# Recognizing the helix and strand face of PNO1

## The target and its site

The target is PNO1, a pre-rRNA-processing protein that helps assemble the small ribosomal subunit. The chain used here may be one domain of it.

Target sequence: MPIRRLCYTRLKSETRRVPVPPHRMSPLKREWINIFGPMTELLGLQVRMNVQRRCVEMRTSELTKDIGALQKGADFVKAFTLGFDVQDAIALLRLDDLYLDSFEIKDVKTLQGDHLSRAIGRIAGQDGKTKFTIENASRTRIVLADTKIHILGSFANIKVAKDAIVSLILGSPPGKVYANLRTVSARMKQRAL

The site joins two surfaces. One is a helical face with greasy residues, I33, F36 and W32, beside K29 and E41. The other is made of strands, where Q46, V47, R48 and M49 run near E57, M58 and R59. The binder is a 63-residue, three-helix miniprotein.

Starting design: MKKILESHIEFLFDSPPKNEELEKKIQEIIDELKSFDDKKITKKEYRKILKKVNEEFIKYGLF

Folding the sequences together gives this model.
Amino acid sequence: MPIRRLCYTRLKSETRRVPVPPHRMSPLKREWINIFGPMTELLGLQVRMNVQRRCVEMRTSELTKDIGALQKGADFVKAFTLGFDVQDAIALLRLDDLYLDSFEIKDVKTLQGDHLSRAIGRIAGQDGKTKFTIENASRTRIVLADTKIHILGSFANIKVAKDAIVSLILGSPPGKVYANLRTVSARMKQRAL
Amino acid sequence: MKKILESHIEFLFDSPPKNEELEKKIQEIIDELKSFDDKKITKKEYRKILKKVNEEFIKYGLF
């Protein structure tokens, strides 16, 4: 039986392409089965890599269960291309209330040269500790890619993380930022109960 | 699991370029797959077949 006749013919499918930056192609190849596997298994999408176009192509099929499956798959791949680990990004396939938010340091304050480098350093902190503290307190994941900042989380949690990062960019001491994070985190925890 | 795997393979071959040796290798895998009932393919078997298909594509530079 020919390969092209293995599966049913699709007349009304929707397709999406997600471009892959060149520096993310090797990580994508390394993690490929861990990326397309969940997309096909959880969402029922058809997924392939288009090496010539340097994009991930995905298509709905008769196996697609969720109305938002194509958007979830596209967001998952986008998160990976932005620098998120598969382990963090995979939540986008499972949950409906997760979003990606992106901004640049220059959107907050004009900084150049050494001042810009120091702002990047403040956001990351020694051994990434500041970023890690913000992630834990806000229940988000954060990627700092040069001057670009990407945040993965719920809408409310993203706001908490973004406000902390903005404060650091504007020059607030890390101790003050951490204290405020503890207060906001405690308030959110009480409200969820 | 069998239908998910078959759907995946169909999509991989829906675009150029084609490679006759790759097609023959994957056709052998598909022929083995036909011997399974959809309900009889375990998750372990599905993952093994999926990995085998992926490795053949990488071998031919199609990633």

In this starting design, helix 1 lies along the strands with F11 at its center, helix 3 covers the target's helices, and the C-terminal F63 reaches L28, K29, W32, M49 and V51. Nothing here has been measured in a laboratory: the structures are computed, and each effect is called from how a structure prediction model scores the interface. Each candidate changes the working design, the best one so far.

## Helix 1 and the strand surface

The first candidate combines E6→F/Y46→N. In the starting design, binder E6 packs against target L6, while Y46 on helix 3 packs on E41 and hydrogen-bonds to it. The pair is predicted to be harmless, ranking about level, and the working design stays as it is. F6 now covers both L6 and Y8 of the target, but N46 hardly meets E41, and F63 loses L28 and K29. Greasy contact gained at one end may offset what is lost at the other.

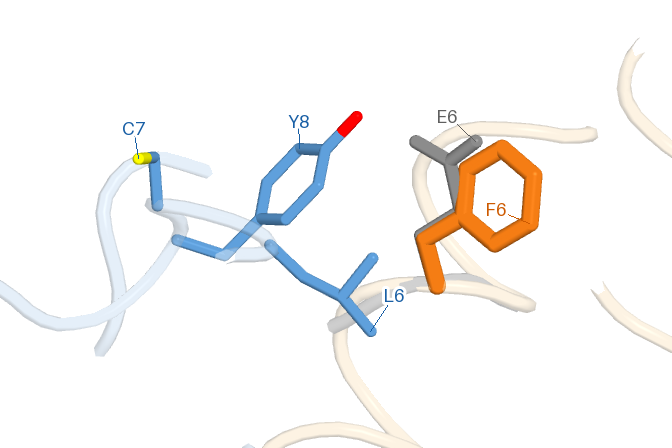
Close-up of E6→F near target residues L6, C7 and Y8, with the old side chain gray, the new one orange and the target's residues blue. Dashes in these pictures mark polar contacts in a single prediction; the text goes by what most predictions agree on, which may be fewer bonds.

Next comes F11→Q/N54→S. F11 packs on Q46, V47, R48, E57 and R59, and its backbone hydrogen-bonds to R48; N54, on helix 3, only grazes W32 and F36. This candidate is less likely to bind, by the model, and is not carried forward. The binder has no reliably predicted placement, so new contacts cannot be read. A plausible reason is that glutamine gives up the broad aromatic surface at position 11, though S54 may contribute.

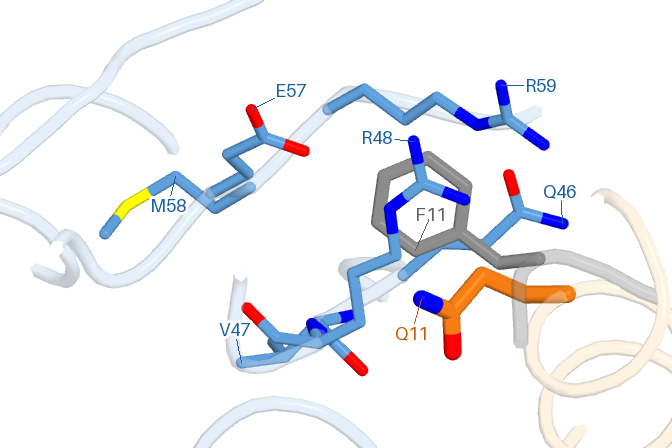
Close-up of F11→Q, with target residues Q46, V47, R48, E57, M58 and R59.

I9→Y/E10→R changes two neighbors on helix 1. I9 lies at the fringe of the interface near I3 of the target, and E10 packs on C7. The model expects the pair to reduce affinity, so the working design is unchanged. Again the predicted placement is too uncertain to interpret, and the modest contacts of the old residues do not explain the drop.

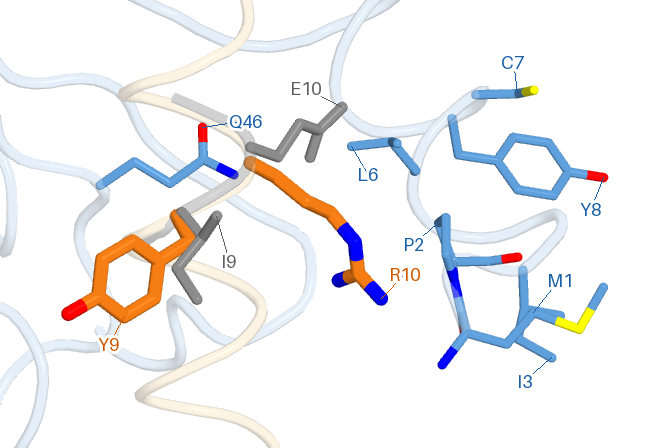
Close-up of I9→Y and E10→R, with target residues M1, P2, I3, L6, C7, Y8 and Q46.

F11→L/F63→L replaces two aromatic residues with smaller greasy ones. F11 has the strand contacts described above, and F63 packs on L28, K29, W32, M49 and V51. Together the changes are predicted to be harmful, and both phenylalanines stay. No dependable pose emerges. Leucine keeps the greasy character but loses the flat aromatic ring, which may matter at either position; the pair cannot say which.

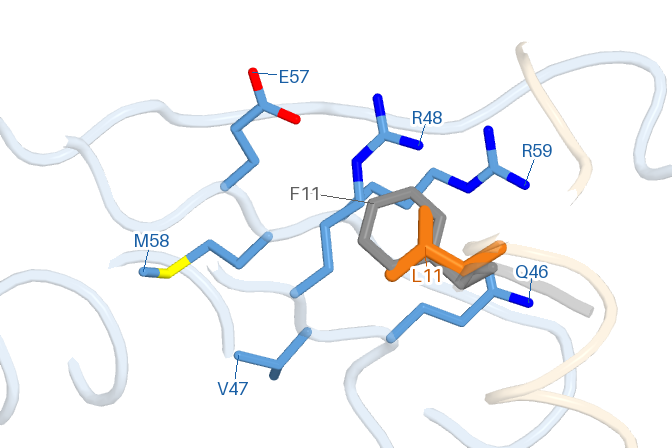
Close-up of F11→L, with target residues Q46, V47, R48, E57, M58 and R59.

## Helix 3 and its neighbors

D31→L/I58→V works mostly away from the target. D31, on helix 2, has no steady target contact, and I58, on helix 3, only brushes K29. By the model, this candidate is far more likely to bind, and it becomes the working design. Neither new side chain makes a steady contact itself, but the binder shifts: I4 gains E41, L62 gains N50, and the backbone of G61 hydrogen-bonds to that of V51. The contacts do not show how the two changes bring this about, or which matters more.

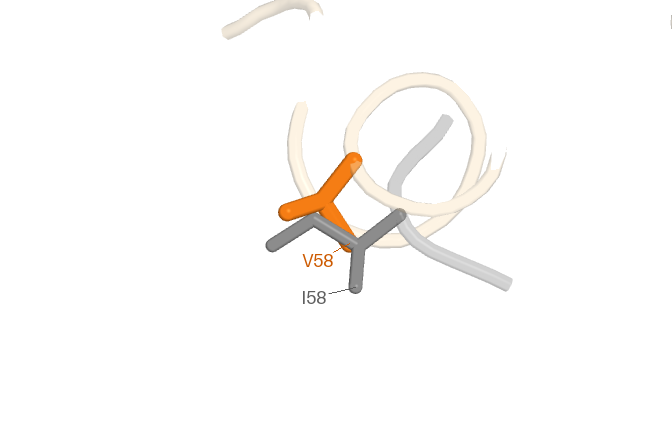
Close-up of I58→V, with the old binder laid onto the new pose and no target residue close enough to be drawn.

The next candidate is F11→W/N54→A. In the new working design, F11 also reaches M58, in addition to Q46, V47, R48, E57 and R59, and N54 lies at the edge of W32. The pair is expected to enhance affinity, and it is carried forward. W11 keeps every contact of F11, including the backbone hydrogen bond to R48, while A54 now packs on F36. The pose shifts too, and I4 moves onto E62 and L63. A larger aromatic at 11 and a small nonpolar residue beside F36 both suit their surroundings, but their shares cannot be separated.

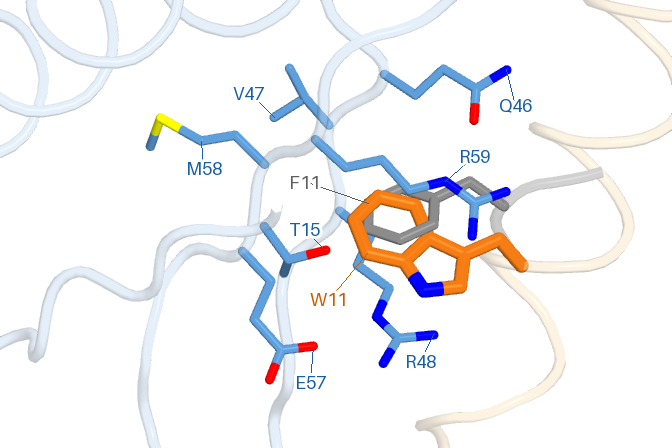
Close-up of F11→W, with target residues T15, Q46, V47, R48, E57, M58 and R59.

W11→D/L50→V tests both sides of the interface. W11 holds the strand contacts just described, and L50, on helix 3, packs on F36 and T40. The prediction is strongly harmful, and the working design keeps W11 and L50. The binder no longer settles into a trustworthy position. Aspartate is small and charged where a wide aromatic had been, which probably costs much of the strand contact, although the shorter V50 may add to the loss.

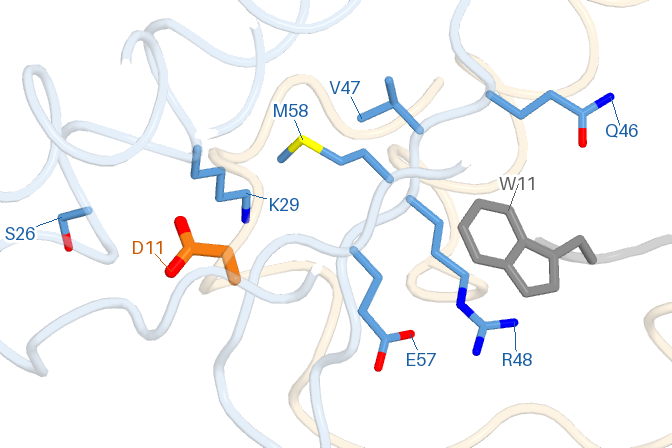
Close-up of W11→D, with the variant laid onto the earlier design's pose and target residues S26, K29, Q46, V47, R48, E57 and M58.

## The tail and position 14

I4→L/F63→I exchanges greasy residues for others of the same kind. I4 packs on E62 and L63, and its backbone hydrogen-bonds to Q46; F63 packs on L28, K29, W32 and M49. The model rates this candidate less likely to bind, and it is set aside. L4 keeps only L63, and I63 keeps W32 and M49 but loses L28 and K29. The smaller contact area at both positions fits the result.

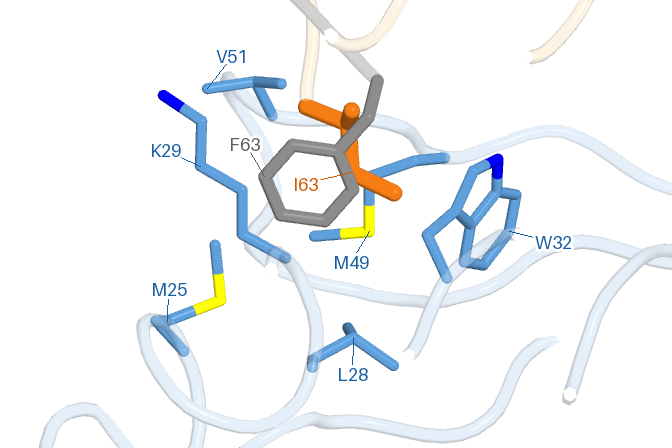
Close-up of F63→I, with target residues M25, L28, K29, W32, M49 and V51.

D14→E/A54→S follows. D14, on helix 1, sits at the margin of R48, and A54 packs on F36. The pair is predicted to be harmful, and the working design stays put. Yet E14 forms a salt bridge with R48, and S54 hydrogen-bonds to W32 while still packing on F36. The only loss seen is K51's contact with I33, so the contacts do not really explain the decline.

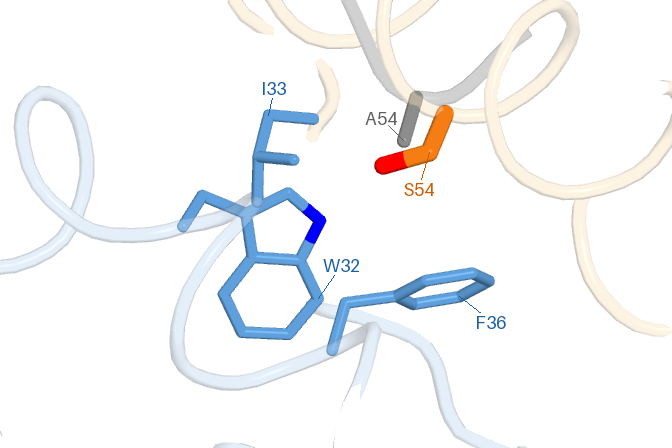
Close-up of A54→S, with target residues W32, I33 and F36.

In R47→M/F63→Y, the first change is on helix 3, where R47 packs on E41, and the second is at the tail, where F63 covers L28, K29, W32 and M49. Affinity is expected to fall sharply, and neither change is kept. M47 packs on T40 as well as E41, but Y63 is left with little more than a touch of K29. Tyrosine's added hydroxyl may be poorly suited to the greasy surroundings that F63 occupies.

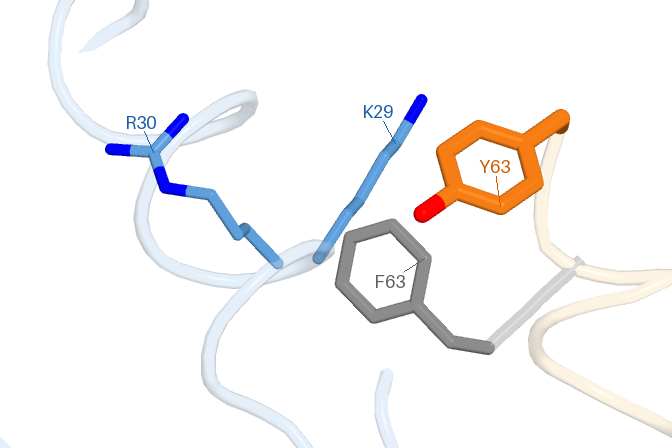
Close-up of F63→Y, with the old binder laid onto the new pose and target residues K29 and R30.

D14→S/F63→Y brings the same tail change together with a different partner. D14 again starts at the margin of R48, and F63 has its usual four contacts. This candidate too is less likely to bind, by the model, and the working design holds. S14 gains a hydrogen bond to R48, but Y63 again comes away from all but the edge of K29, and H8 loses V47. The lost tail packing is a reasonable suspect, though not an isolated one.

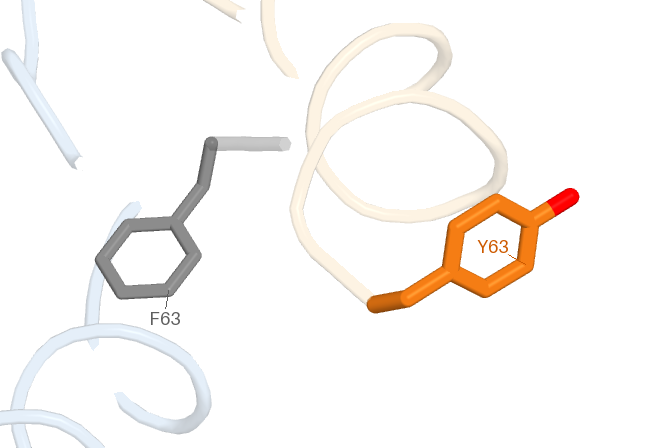
Close-up of F63→Y beside the change at position 14, with the old binder laid onto the new pose and no target residue close enough to be drawn.

## The first turns of helix 1

I4→K/D14→Y puts a charge at one position and an aromatic at the other. I4 packs on E62 and L63 and has its backbone bond to Q46; D14 stays near R48. The combination is predicted to be strongly harmful and is dropped. K4 makes a salt bridge with E62, and Y14 packs on R48, but S7 loses its backbone hydrogen bond to R59, and H8 loses V47. Binder K43 also comes close to target K65, an unfavorable pairing of like charges. The new contacts evidently do not make up for such losses.

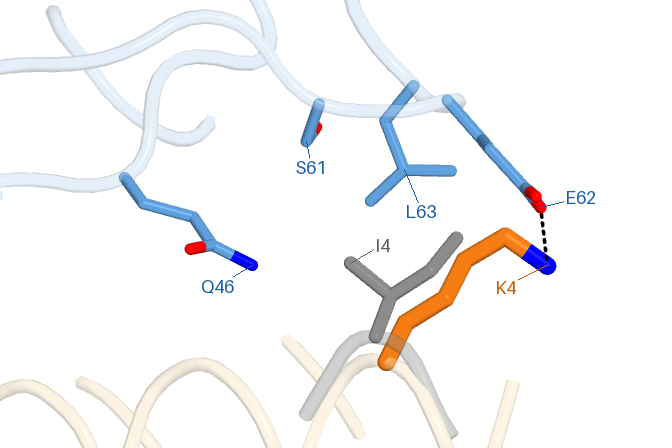
Close-up of I4→K, with target residues Q46, S61, E62 and L63.

H8→G/R47→N removes two larger side chains. H8 packs on F36, Q46 and V47, and its side chain hydrogen-bonds to the backbone of V47; R47 packs on E41. By the model, binding becomes much less likely, and both residues remain. G8 has no side chain to restore those contacts, N47 finds no steady partner, and the pose shifts so that I4 loses Q46, E62 and L63. The missing side chain at 8 is a likely contributor.

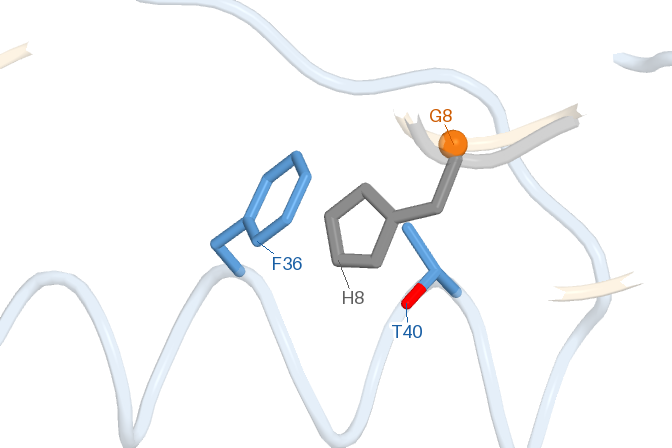
Close-up of H8→G, with the old binder laid onto the new pose and target residues F36 and T40.

S7→Y/H8→N alters adjacent residues. S7 hydrogen-bonds to Q46 through its side chain and to R59 through its backbone, while H8 has the contacts just given. The model expects a large loss of affinity, and the working design is retained. Y7 packs on Q46, S61, E62 and L63 and hydrogen-bonds to E62; N8 keeps F36 and Q46 and bonds to the backbone of L45 and V47. With so many new contacts, the count of partners is no guide. The bulk of Y7 may force the shift that moves I4 off E62 and L63.

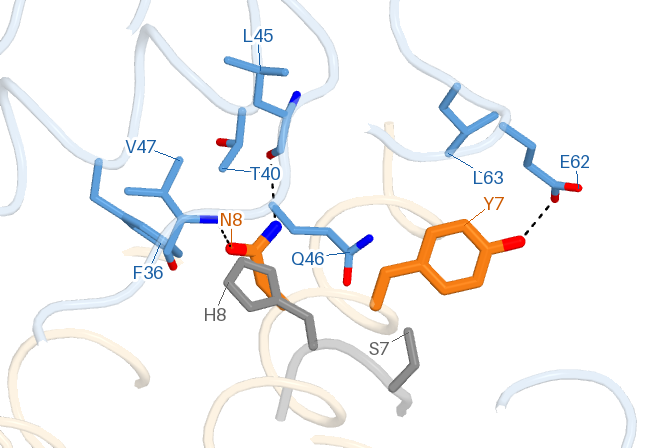
Close-up of S7→Y and H8→N, with target residues F36, T40, L45, Q46, V47, E62 and L63.

## The loop and position 47

P16→V/R47→N pairs a loop residue with one on helix 3. P16 has no steady target contact, and R47 packs on E41. The pair is predicted to be helpful, and it enters the working design. V16 still touches nothing on the target, and N47 still packs on E41, so the contacts do not account for the gain.

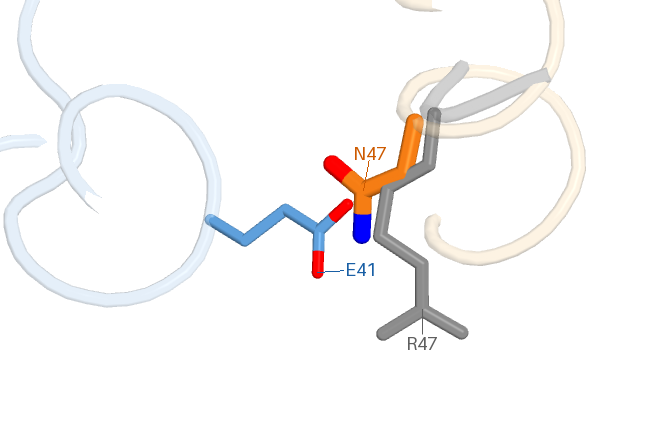
Close-up of R47→N, with target residue E41.

This is the best design overall, predicted far more likely to bind than the starting one, with a confidently modelled interface. It carries F11→W, P16→V, D31→L, R47→N, N54→A and I58→V.

Final design: MKKILESHIEWLFDSVPKNEELEKKIQEIILELKSFDDKKITKKEYNKILKKVAEEFVKYGLF

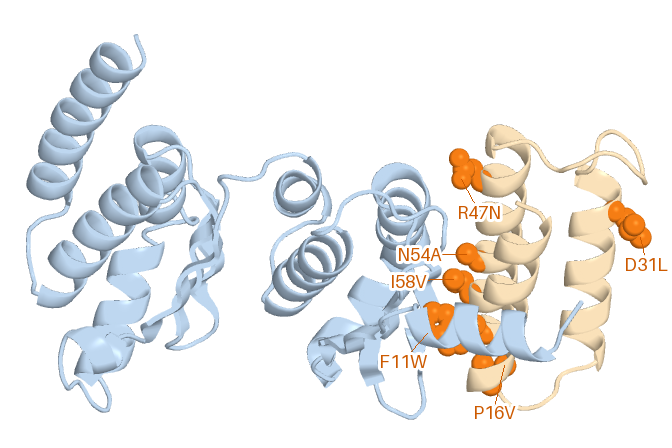
The whole final complex, with the target pale blue, the binder pale orange and the side chains that differ from the start shown as orange spheres.

## What this target wants from a binder

The predictions favor a wide aromatic at position 11, over Q46, V47, R48, E57, M58 and R59. Tryptophan appears in the best design and phenylalanine also serves, while glutamine, leucine and aspartate occur only in weaker candidates, each alongside another change. At position 63, phenylalanine is favored against L28, K29, W32 and M49; leucine, isoleucine and tyrosine all come in losing pairs.

Near the start of helix 1, the model favors keeping I4, a small S7 and H8, whose side chain both packs and hydrogen-bonds. On helix 3, it favors greasy L50 and small A54 facing F36; serine at 54 appears only in weaker pairs. Position 47 is less clear. Asparagine occurs in one much weaker pair and one better one, so H8→G is the likelier cause of the former's fall.

Polar or charged replacements at the greasy core are best avoided, and so is trusting a new salt bridge or hydrogen bond by itself: those gained at positions 4, 7 and 14 all come in candidates predicted to be worse. Finally, residues off the interface deserve attention. L31 and V16 touch nothing on the target, yet both arrive in favorable pairs, though neither has been tested alone.